The target is an IS3 family transposase from Bacillales.

Target sequence: MTKFTSGDKMNAVIRYQDGSESIKDIAKSLRANHEVVRMWIKQFEYHEIQAFEKGYTTYSSQYKLDVLNYMIEHGTSPNEAAVIFNISSPGLIRKWRI

Starting minibinder sequence: NNARRERKIRRYGFILRVLARFVAEAAEEEDAENLRNLKEALRRLIKLLAKYPDSPKARKLKKRAMALLAEADRLEKAVSQ

Folding the sequences together gives this model.
């Protein structure tokens, strides 16, 4: 069984978002099971839809910690971190510190 | 239409956030192969964002994606040495 990196999964997601390739085409190129690739795409879509429906971007506790630890390690401001991590506003990062 | 365009750009922004996390994780694991794969994912995203040159949001995301790509490249080369 072929081990797939997070990069492989994200390439599949992006290729599907482009609209030029089917799940079947993507799976064939990766020599992956069609249903496995479908699962990656559905999981990604589910998380995006959930965030959209709530009216906020929902960030996991671990993701918040990863961003805050990065800021401490590199001396980055909330403004810079929002740019680097594509967070909707630096105000969200400031709230995570409290 | 404008609504579909905005949904795509918002989705690309979410993809970029996920890629940033994975680049950091791949670097921590010293996984050069995954860093190379993530660089390719970033190149694909940059190409998609370039389709919307009149969108301030897409231009901003493209600039961020290019910065992350440069960082991923430096990290991959450091791990590979």
């Amino acid at each position: 069984m072929t081990k797939f990196t997070s990069g492989d999964k994200m390439n599949a997601v992006i290729r599907y978002q482009d609209g030029s390739e089917s799940i079947k085409d993507i799976a064939k190129s990766l020599r992956a099971n069609h249903e496995v690739v479908r699962m990656w795409i559905k999981q990604f879509e589910y998380h995006e839809i959930q965030a959209f429906e709530k009216g906020y971007t929902t960030y996991s506790s671990q993701y918040k910690l990863d961003v805050l630890n990065y800021m401490i390690e590199h001396g980055t401001s909330p403004n810079e971190a929002a740019v680097i991590f594509n967070i909707s506003s630096p105000g969200l990062i400031r709230k995570w510190r409290i | 239409n404008n609504a579909r365009r905005e949904r795509k750009i918002r989705r690309y922004g979410f993809i970029l956030r996920v890629l940033a996390r994975f680049v950091a994780e791949a670097a921590e694991e010293e996984d050069a192969e995954n860093l190379r794969n993530l660089k390719e994912a970033l190149r694909r995203l940059i190409k998609l964002l370039a389709k919307y040159p009149d969108s301030p949001k897409a231009r901003k995301l493209k600039k961020r994606a290019m910065a992350l790509l440069a960082e991923a490249d430096r990290l991959e080369k450091a791990v590979s040495q």

All structures and binding outcomes described here were computed, not measured.

Design 1 made the edits R10D, R21S and E40Y. In the starting binder, Arg10 packed on target Phe52, while Arg21 and Glu40 only grazed target Tyr63 and Asn11, respectively. Predicted affinity fell. The pose shifted, Asp10 and Ser21 found no steady partners, and Tyr40 still only grazed target Asn11. Lost packing on Phe52 may have contributed, but the edits were not separated.

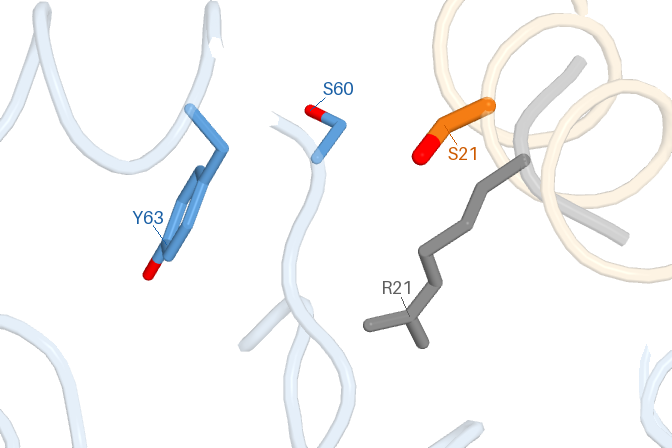
R21S near target Ser60 and Tyr63, with the old side chain gray, the new one orange and target residues blue. The close-ups each come from a single predicted structure, whose polar contacts are dashed; some don't hold up in repeat predictions, and the text doesn't count them.

Design 2 tested R21E alone, reversing the charge of the arginine that brushed target Tyr63. Predicted affinity held level, and the starting design remained the parent, the best so far. In a shifted pose, Glu21 brushed target Tyr59, and binder Phe14 gained packing on target His47 and Ala51. A positive charge at 21 seemed dispensable in this background.

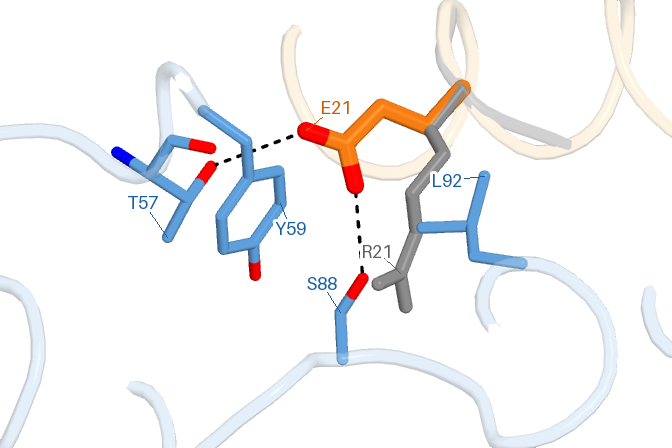
R21E with target Thr57, Tyr59, Ser88 and Leu92.

Design 3 combined R7F, R17M, L38R and K51A. Arg7 had no steady contact, and Arg17 lightly touched target Tyr63, Phe85, Asn86 and Ile87. Leu38 packed on target Gly7, and Lys51 formed a salt bridge with target Asp18. Predicted affinity fell sharply, and no reliable pose emerged. L38R was a plausible cause, since glycine lets a neighbor come close to the backbone, leaving little room for a long, charged side chain.

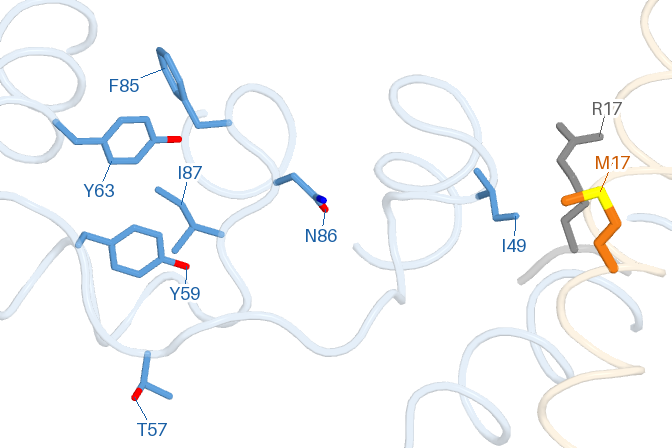
R17M amid target residues including Tyr63, Phe85, Asn86 and Ile87.

Design 4 carried R17P, V18L, A20K and R21A in the first helix. Val18 packed on target Met10, the two arginines made only glancing contacts, including target Tyr63, and Ala20 had no steady partner. The result was a fall in predicted affinity. Leu18 reached target Phe44 as well as Met10, while the other new residues made no lasting contact. Proline, which lacks a backbone NH, may have disturbed the helix here.

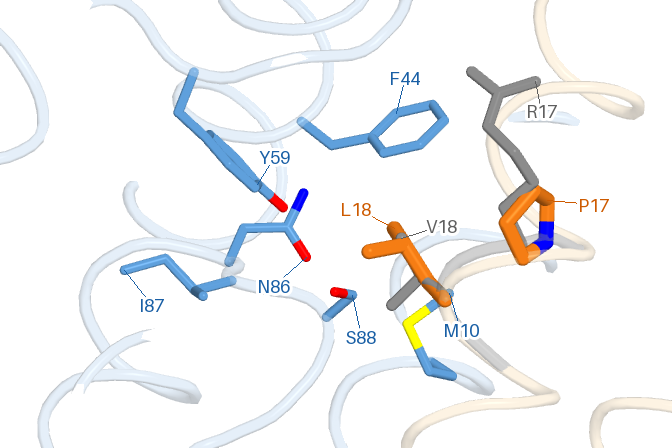
V18L and R17P with target residues including Met10, Phe44 and Tyr59.

Design 5 introduced R11N, I15L, R17T and R44I. Arg11 hydrogen-bonded to target Gln17 and paired with Glu48, Ile15 packed on target Met10, Ile14 and Phe44, and Arg17 was peripheral. Arg44 hydrogen-bonded to target Asn11 and lay against Ile14 and the like-charged Arg15. Predicted affinity barely moved. The binder's new Asn11 kept the bond to target Gln17, Leu15 covered the same hydrophobic patch, and Ile44 packed on target Arg15. Relief of charge repulsion may have offset the lost polar contacts.

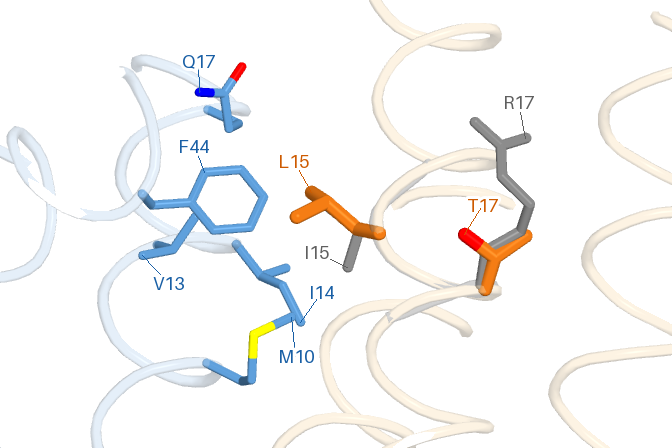
I15L and R17T with target Met10, Val13, Ile14, Gln17 and Phe44.

Design 6 brought together E6R, R11K and F22L. Glu6 had no steady contact, Arg11 engaged target Gln17 and Glu48, and Phe22 packed on target Ser6 and Met10. Predicted affinity rose, making this the parent. Arg6 stayed free and Lys11 only skimmed target Gln17, but Leu22 added target Phe52 to its partners. Binder Ile15, Arg21 and Glu29 gained packing on target Gln17, Gln50 and Lys54, respectively. The smaller leucine may have let the helix settle better, though it was not tested alone.

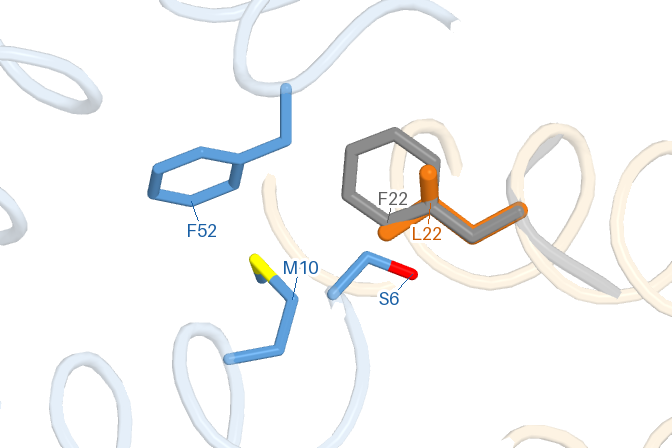
F22L with target Ser6, Met10 and Phe52.

Design 7 changed only the second helix, with N34R. Asn34 hydrogen-bonded to target Thr5, Ser6 and the backbone of Gly7. Predicted affinity fell steeply, and the complex could not be placed with confidence. A short amide can both donate and accept hydrogen bonds at the start of this target helix, a fit that arginine probably could not reproduce.

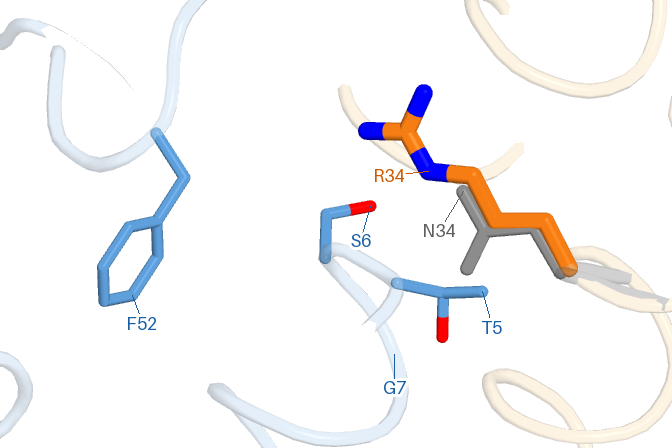
N34R with target Thr5, Ser6, Gly7 and Phe52.

Design 8 tried N34H at the same asparagine beside target Thr5, Ser6 and Gly7. Again there was a large fall in predicted affinity. His34 kept the packing on Thr5 and the bond to the Gly7 backbone but lost the bonds to Thr5 and Ser6. The packing gained in design 6 on target Gln17, Gln50 and Lys54 also disappeared. The site appeared to need asparagine's particular geometry, beyond mere polarity.

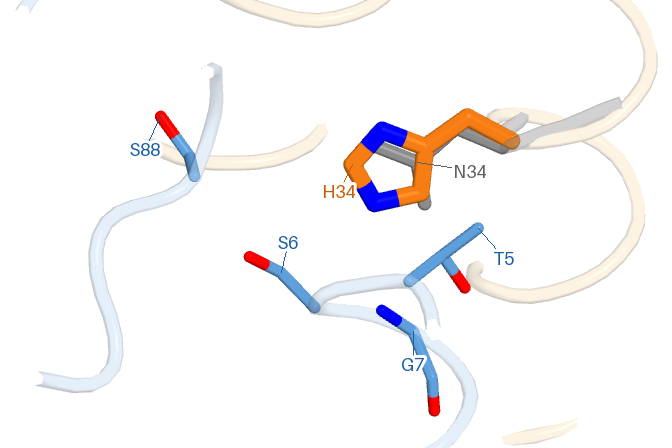
N34H with target Thr5, Ser6, Gly7 and Ser88.

Design 9 made K11H, A41W and R44W. Lys11 skimmed target Gln17, while the backbone of Ala41 and the side chain of Arg44 hydrogen-bonded to target Asn11. Predicted affinity fell a long way, leaving no dependable pose. Tryptophan in place of the closely set alanine probably crowded the target helix, although the other edits could have shared in the loss.

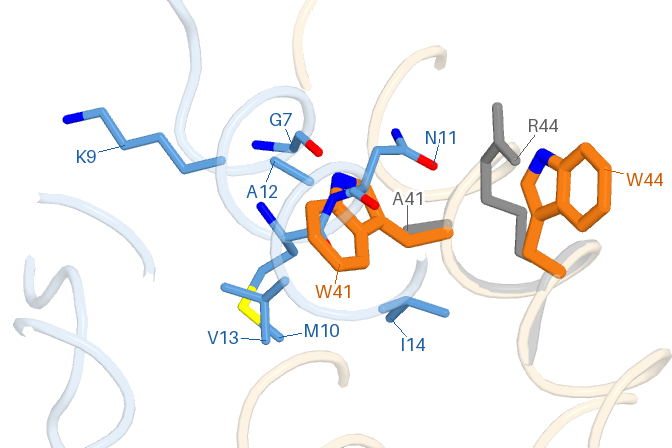
A41W and R44W beside target residues including Gly7, Met10, Asn11 and Ile14.

Design 10 was the single edit E40T, at a glutamate resting on target Asn11. Predicted affinity was essentially unchanged. Thr40 made only slight contact with that residue, suggesting that this edge position contributed little.

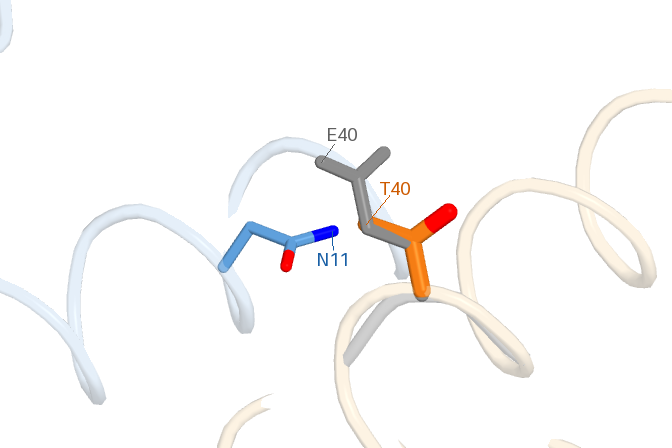
E40T with target Asn11.

Design 11 tested F14L, where the parent's Phe14 packed on target Ile49. The edit raised predicted affinity and was carried forward. Leu14 kept Ile49 and also reached target Phe44 and Glu48, though binder Ile15 lost target Gln17. A branched aliphatic side chain seemed to fit this junction of helix and loop better than a flat ring.

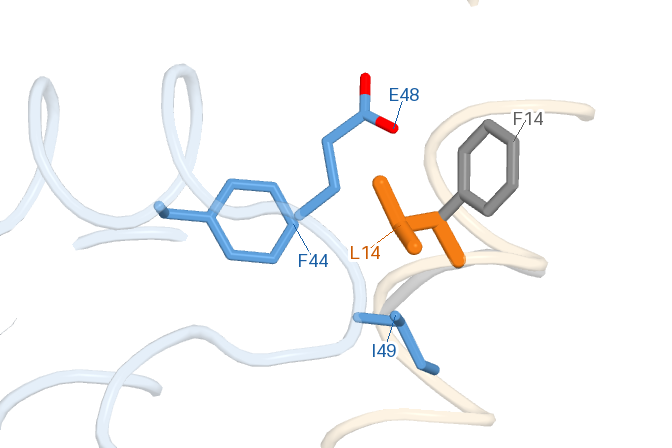
F14L with target Phe44, Glu48 and Ile49.

Design 12 combined Y12P, I15A and E40M. Tyr12 and Glu40 grazed target Gln17 and Asn11, respectively, and Ile15 packed on target Met10, Ile14 and Phe44. Predicted affinity stayed about the same. Ala15 kept only Phe44, Pro12 had no steady partner, and Met40 remained marginal. Binder Ala41 gained packing on target Met10 and Asn11, perhaps compensating, but the contacts did not fully explain this tolerance.

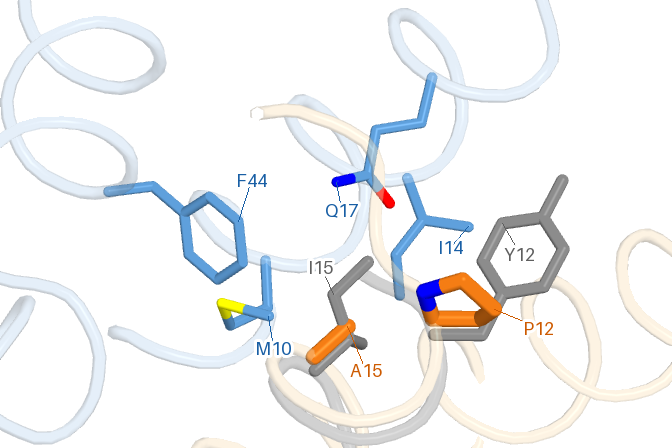
I15A and Y12P with target Met10, Ile14, Gln17 and Phe44.

Design 13 introduced L14M, V18P and E25M. Leu14 packed on target Phe44, Glu48 and Ile49, Val18 on target Met10, Phe44 and Ile49, and Glu25 brushed target Lys54. This set lowered predicted affinity. Met14 retained only Glu48, Pro18 lost Met10, and Met25 packed on target Glu53. Thinner hydrophobic packing and a mid-helix proline may have outweighed a new salt bridge from binder Arg21 to target Glu53.

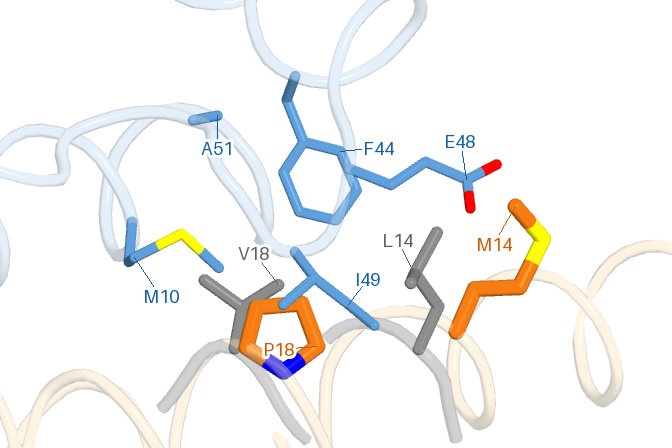
V18P and L14M with target Met10, Phe44, Glu48, Ile49 and Ala51.

Design 14 carried N2P, K47R, K51G and M66Q. Of the old residues, only Lys51 had a steady contact, its salt bridge to target Asp18. No clear change in predicted affinity followed. None of the new residues engaged the target, so the bridge looked expendable and K51A an unlikely main cause of the loss in design 3.

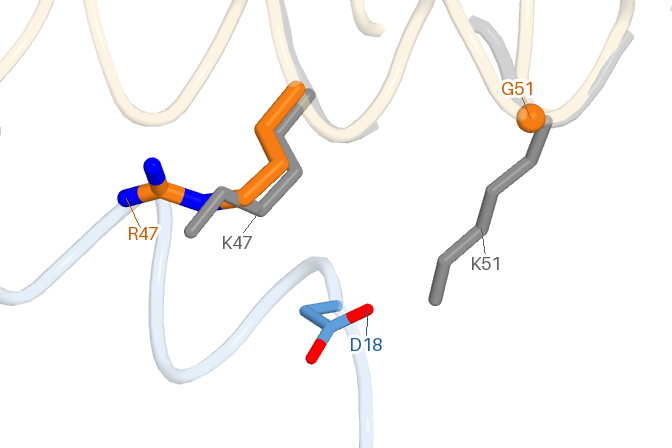
K51G and K47R with target Asp18.

Design 15 tested R44L alone. Arg44 hydrogen-bonded to target Asn11 and packed on Ile14 and the positively charged Arg15. Predicted affinity remained close to the parent's. Leu44 kept the packing, but hydrogen bonds to target Asn11 were lost from binder positions 37, 41 and 44. As with Ile44, removing repulsion may have balanced the lost bonds.

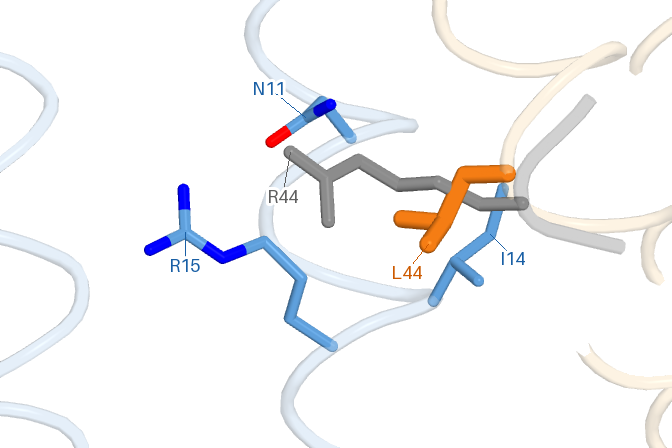
R44L with target Asn11, Ile14 and Arg15.

Design 16 made L22Q, E25Y, L38E and L48F. Leu22 packed on target Ser6 and Met10, Glu25 brushed target Lys54, and Leu38 and Leu48 lay on target Gly7 and Asp18, respectively. Predicted affinity fell heavily, with no trustworthy pose. Putting polar groups at the hydrophobic positions 22 and 38 was probably costly. Both charges tried at 38 had now accompanied large losses, always alongside other edits.

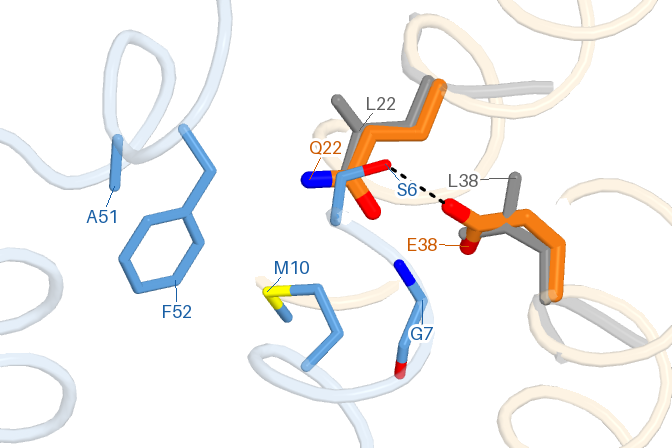
L22Q and L38E with target Ser6, Gly7, Met10, Ala51 and Phe52.

Design 17 combined K11R, Y12L, V18A and A78I. Lys11 packed on target Gln17, which Tyr12 grazed, Val18 touched target Met10, Phe44 and Ile49, and Ala78 had no steady contact. Predicted affinity rose, and the edits were kept. The restored Arg11 hydrogen-bonded to target Gln17 and packed on Phe44, Ala18 kept only Ile49, and Leu12 and Ile78 added no firm contact. Binder Arg21 packed on target Ile49 and formed a salt bridge with Glu53. Small, helix-favoring alanine may have eased the approach to this loop, but no edit was isolated.

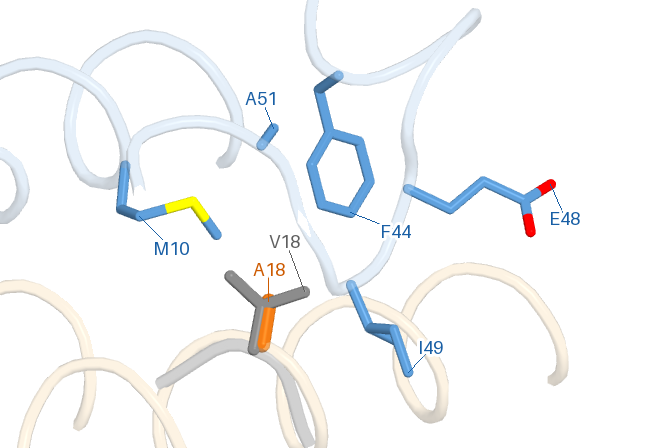
V18A with target Met10, Phe44, Glu48, Ile49 and Ala51.

Design 17 was the best overall, with a confidently modelled interface and predicted affinity far above the start. Its net edits were E6R, Y12L, F14L, V18A, F22L and A78I.

Final sequence: NNARRRRKIRRLGLILRALARLVAEAAEEEDAENLRNLKEALRRLIKLLAKYPDSPKARKLKKRAMALLAEADRLEKIVSQ

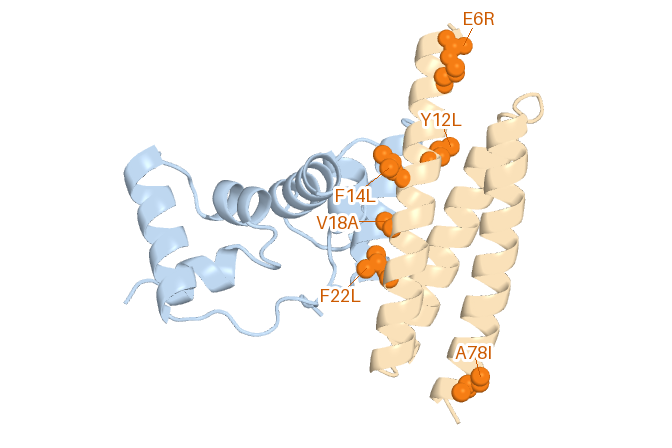
The final complex, with the target pale blue, the binder pale orange and side chains that differ from the start as orange spheres.

The predictions favored a binder whose second helix fitted closely against target Thr5 to Asn11. Asn34 was the clearest requirement, supported by hydrogen bonds from Asn37, hydrophobic Leu38 over target Gly7 and small Ala41 beside target Asn11.

On the first helix, they favored aliphatic side chains at 15, 19 and 22 around target Met10, with alanine tolerated at 15. Leucine was preferred to phenylalanine at 14, although it held no steady contact in the final model. The best design also had Ala18 against target Ile49, Arg11 bonded to target Gln17, and Arg21 and Glu25 along the target loop at Glu53 and Lys54. Binder positions 40 and 51 were permissive, and 44 accepted arginine, leucine or isoleucine.

The predictions most clearly disfavored replacing Asn34 with arginine or histidine. On the weaker evidence of combined edits, they also argued against charge at 38, glutamine at 22, tryptophans at 41 and 44, and proline at 17 or 18.